Designing a nanobody against a DUF1508 protein

The target is a DUF1508 domain-containing protein from Acidithiobacillus ferrivorans.

Target sequence: MHFSIKAIKAANKAAGQHFFDRSTMSFFQSRVCRKVTGHYFVTSERCRFDQSAKRTYTLRQVMDNGWISTVGDYGAYSTSRAAHAEAARLWDQDCLEIRQDEEADAGRWEAYTAA

Starting nanobody, numbered sequentially along its chain: QVQLVESGGGLVQAGDSLRLSCAASGRISDTYSMAWFRQAPGKEREFVAAILGKDGTKYYADSVRGRFTISKDNAKNTVNLRMNSLKSEDTAIYYCAATEKRSTFRLGRVDYYDYWGQGTQVTVSS

Nothing here was measured: structures and effects on binding are all computed predictions.

We begin with D55E+T104S. The binder's D55, in CDR2, grazes target Q93, while its T104, in CDR3, makes a backbone hydrogen bond to target Q61. Is this a neutral change for binding? No, it is predicted to be highly beneficial, and the mutant becomes the working design. E55 forms a salt bridge with target R89, and S104 adds hydrogen bonds to target H39, Y40 and D94. Serine may fit this polar site more easily, though either replacement could drive the gain.

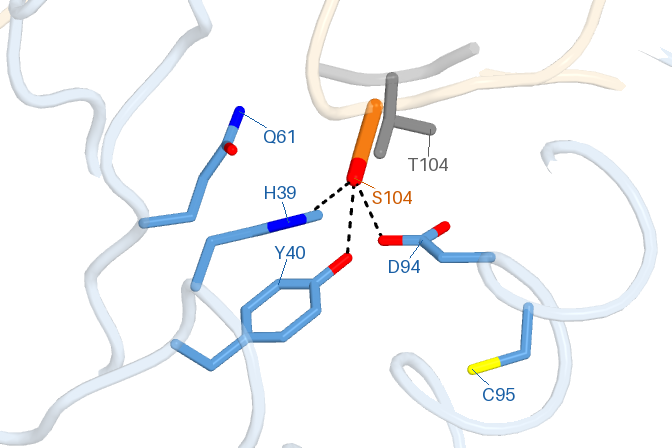
T104S beside target H39, Y40, Q61 and D94, with the old side chain gray, the new one orange and target residues blue. The close-ups each come from a single predicted structure, whose polar contacts are dashed; the text follows the consensus of the predictions, so the two can differ.

Next comes S103Y+S104T. Binder S103 brushes target E97 and D101, and S104 holds the bonds just described. What happens to recognition of the target? Predicted recognition suffers badly. Y103 rests against target D101, and T104 keeps the serine's partners except target H39. That loss or the tyrosine's bulk may be responsible.

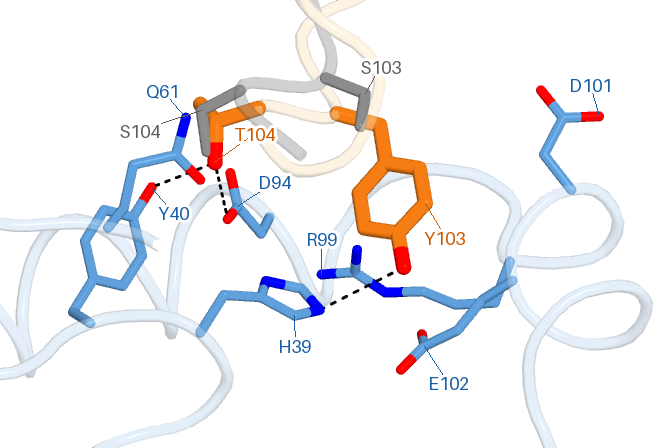
S103Y+S104T near target H39, Y40, D94 and D101.

In S103G+R109K, the lightly engaged S103 changes along with an arginine that pairs with target D64 and D105, close to target R108. Stronger binding or weaker? Much weaker, by prediction. The mutant cannot be placed reliably on the target, so contacts offer no explanation, although glycine might loosen the loop.

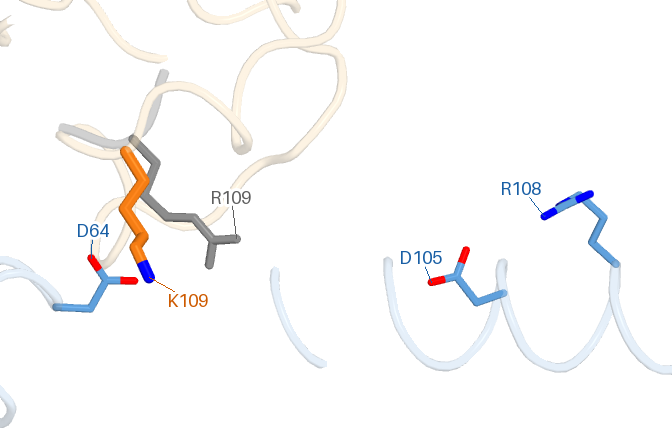
R109K with target D64, D105 and R108.

Consider R102N+F105Y. Binder R102 forms a salt bridge with target E97, while F105 nestles among target H39, V62, M63, D64 and W109. Is affinity expected to increase? No, a decrease is expected. N102 hardly reaches E97, and Y105 loses V62 and W109. Losing both charge and packing plausibly outweighs a new bridge from binder K54 to target E97.

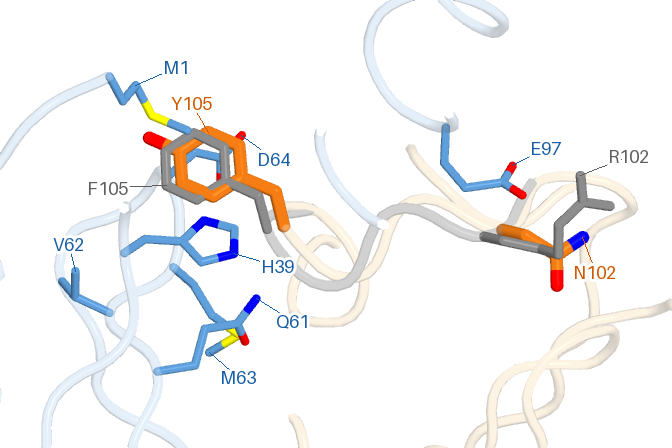
R102N+F105Y with target H39, V62, M63, D64 and E97.

Now take E55R+R109N. Binder E55 pairs with target R89, and R109 with target D64 and D105. Is the change neutral? No, it is modelled as beneficial, and this becomes the working design. R55 hydrogen-bonds to target Q93 and forms salt bridges with D94 and E97, while N109 hydrogen-bonds to target D64. Binder R102 also gains bonds to target Q100 and D101. A positive charge probably suits this acidic helix, though its share is not isolated.

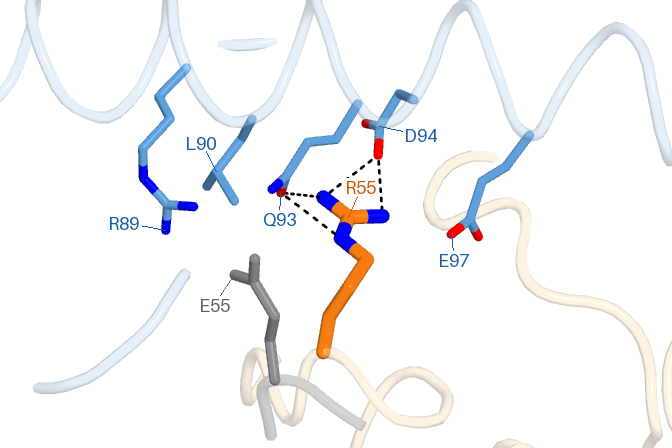
E55R beside target R89, Q93, D94 and E97.

R55S+F105W replaces that helix-binding arginine and the phenylalanine lodged among target F3, H39, V62, M63, D64 and W109. How does recognition respond? It looks essentially the same in the prediction, so the working design stands. S55 only skims target Q93, and W105 retains just target H39, M63 and D64. The contacts do not explain why these losses cost so little.

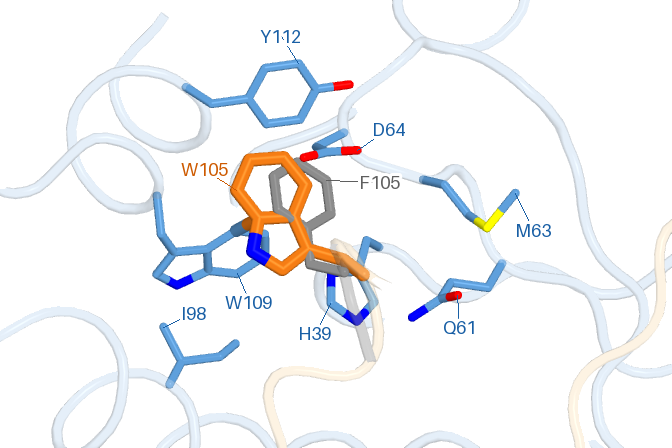
F105W among target H39, M63, D64 and W109.

With S104G+F105Y, the same well-packed phenylalanine changes alongside the serine bonded to target H39, Y40, Q61 and D94. Which word fits the binding, stronger or weaker? Weaker, by a large predicted margin. G104 keeps only the backbone bond to Q61, and Y105 lies against just H39 and D64. Removing the serine hydroxyl is a likely cause, but tyrosine may contribute.

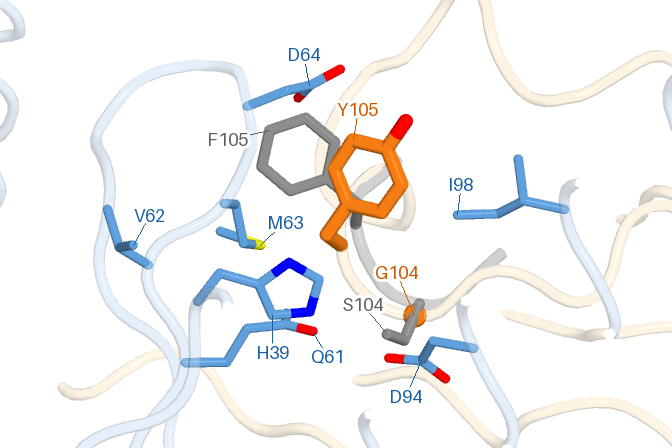
S104G+F105Y with target H39, Q61, D64 and D94.

S103N alters a residue now linked to target D101 by a backbone hydrogen bond. Should we expect higher affinity? Yes, an increase is expected, and N103 joins the working design. It settles against target I98 and D101, and binder F105 gains target Y112, although R55 loses its bridge to target E97. This replacement acts alone, perhaps by filling space beside the helix that serine leaves open.

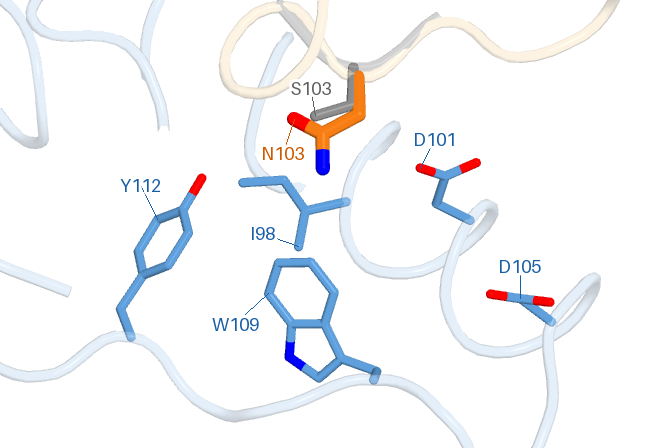
S103N near target I98, D101 and Y112.

Try T57G+N103A, where binder T57 leans on target L90 and N103 on target I98 and D101. Is binding indifferent to this? No, the change is predicted to be very detrimental. G57 has no lasting contact, A103 scarcely meets D101, and binder S104 loses its bond to target H39 and its backbone bond to Q61. Shortening both side chains probably removes support along the helix.

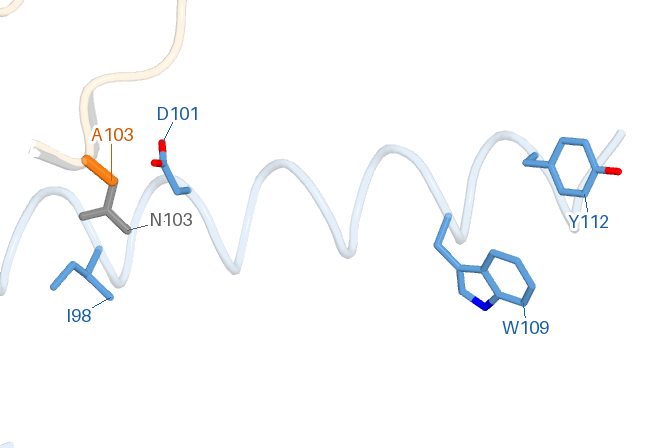
N103A beside target I98 and D101.

In L52W+S104N, the old leucine only brushes target D94, whereas the serine bonds to target H39, Y40, Q61 and D94. What is the effect on recognition? Computed recognition is about the same, and neither replacement is kept. W52 finds no steady partner, and N104 preserves bonds to Y40 and D94 and the backbone bond to Q61. A compact amide apparently covers enough of serine's role.

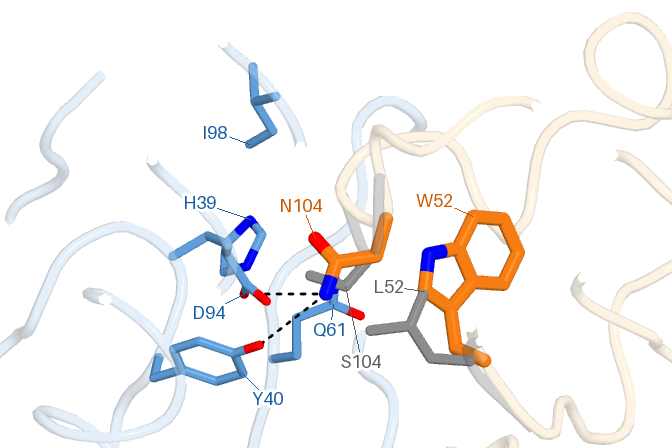
L52W+S104N with target H39, Y40, Q61 and D94.

S104R+G108D changes that hydrogen-bonding serine and a glycine at the fringe of target M63 and N65. Would you call the binding stronger or weaker? It is predicted to be far weaker, with no dependable bound arrangement. Arginine may be too large for the site, or aspartate may be repelled by target D64.

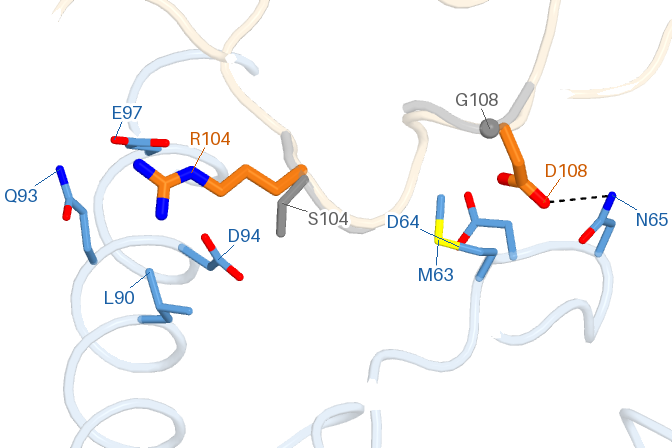
S104R+G108D with target M63, D64, N65 and D94.

F105V exchanges the ring that contacts target F3, H39, V62, M63, D64 and Y112. Is a rise in affinity expected? No, little change is expected, and F105 stays. Valine still touches H39, M63 and D64 and preserves the main-chain hydrogen bond with D64. Those shared contacts seem to matter more than the ring's extra reach.

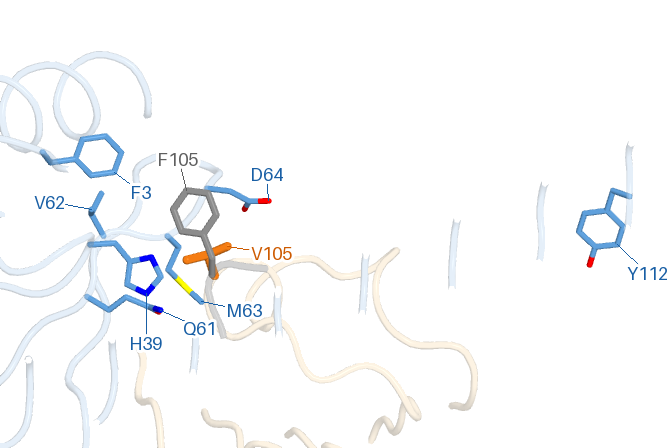
F105V among target F3, H39, M63, D64 and Y112.

Turn to Y59W+S104Q. Binder Y59 hydrogen-bonds to target Y40 and lies against Q61 and V71, while S104 also engages Y40 and Q61. Is this pair neutral? No, it is modelled as strongly detrimental. No trustworthy complex emerges, so we can only suspect that larger side chains crowd this shared site.

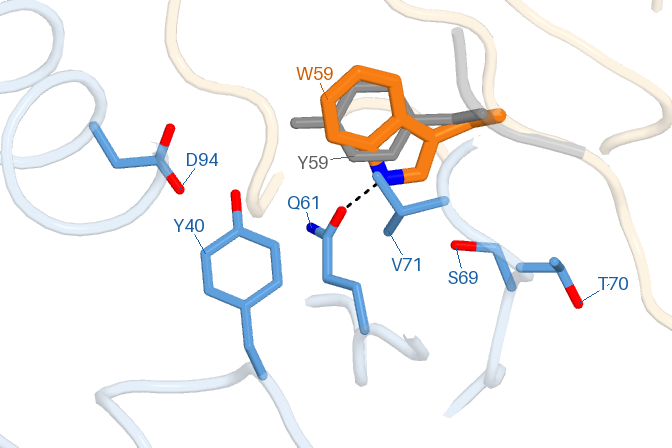
Y59W with target Y40, Q61 and V71.

R55Y+F105V replaces the arginine bonded to target Q93 and D94, together with the ring beside target H39 and M63. How well does this mutant recognise the target? About as well as before, by prediction, so it is not adopted. Y55 lies along target Q93 and E97 and hydrogen-bonds to E97, while V105 again holds target H39, M63 and D64. Positive charge at binder position 55 appears dispensable.

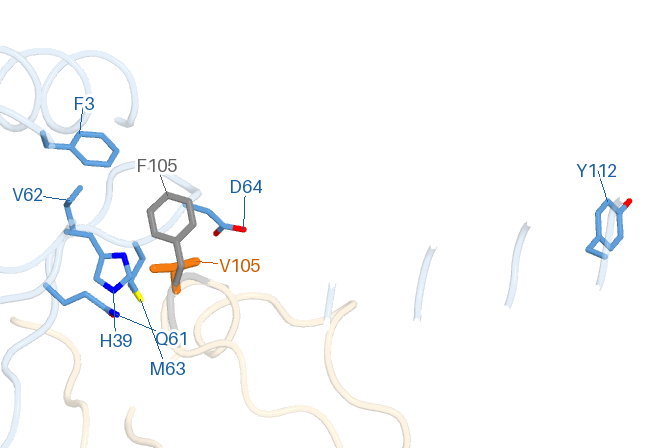
F105V beside target H39, V62, M63 and D64.

In R55E+R106L, the same arginine at target Q93 and D94 changes with another that rests on target D64. Stronger or weaker? Predicted binding is much weaker. E55 merely grazes Q93, while L106 still meets D64. The acidic helix may repel glutamate, and leucine offers D64 no countercharge. An earlier working design carried E55, so we should not blame it alone.

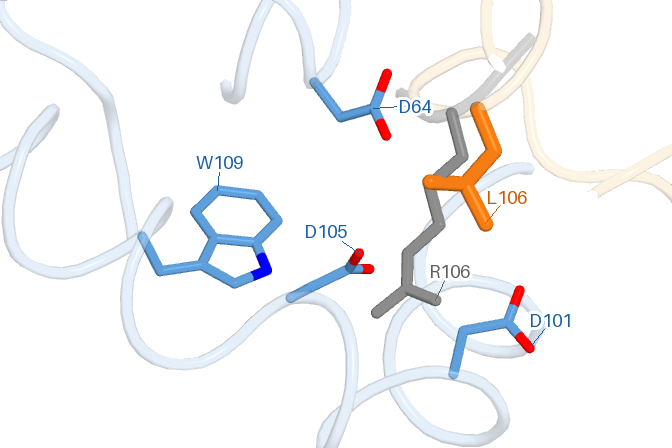
R106L near target D64, D101 and D105.

R106K+N109R concerns two binder residues facing target D64, one through packing and one through a hydrogen bond. Do we expect affinity to grow? No, it is expected to stay about level, and the working design is unchanged. K106 nearly loses D64 as R109 forms a salt bridge with it, so the effects may cancel.

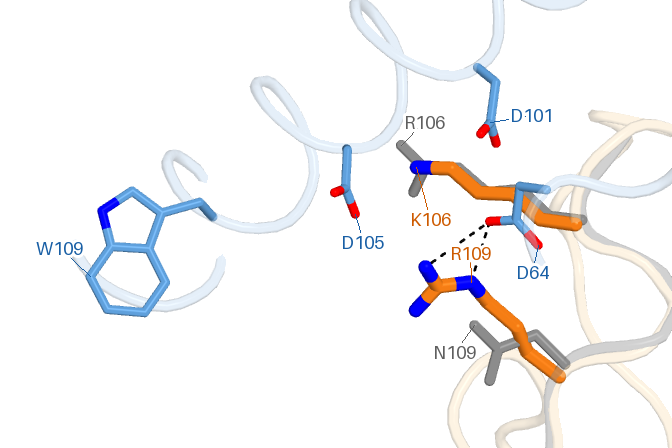
R106K+N109R near target D64 and D105.

The best design overall carries D55R+S103N+T104S+R109N and is predicted to bind far better than the starting nanobody, with a confidently modelled interface.

Final sequence: QVQLVESGGGLVQAGDSLRLSCAASGRISDTYSMAWFRQAPGKEREFVAAILGKRGTKYYADSVRGRFTISKDNAKNTVNLRMNSLKSEDTAIYYCAATEKRNSFRLGNVDYYDYWGQGTQVTVSS

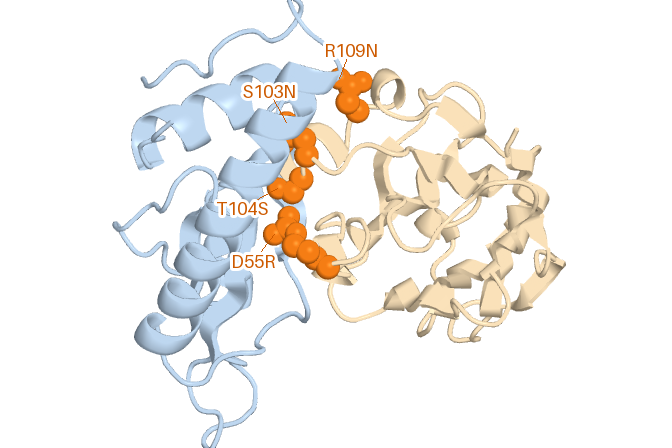
The final complex, with the target pale blue, the binder pale orange and side chains that differ from the start as orange spheres.

So what does this target want? The predictions favor a binder whose K58 and Y60 pair backbones with target G72 and T70. Around them, binder F47, T57, Y59, D62 and R65 meet target M63, L90, Y40, R60 and F28, respectively, though most of these positions were never varied.

In CDR3, they favor a small polar residue at 104, with serine reaching target H39, Y40, Q61 and D94, and asparagine at 103 against the helix. Binder position 105 suits a hydrophobic side chain, with its backbone bonded to target D64. Facing the acidic surface, arginine serves at binder positions 55, 102 and 106, although 55 tolerates serine or tyrosine, and 109 accepts asparagine or arginine.

The predictions discourage glycine or long side chains at binder position 104, tyrosine at 105, trimming 57 and 103, and acidic residues at 55 or 108. Each of those warnings comes from paired replacements, so none is established on its own.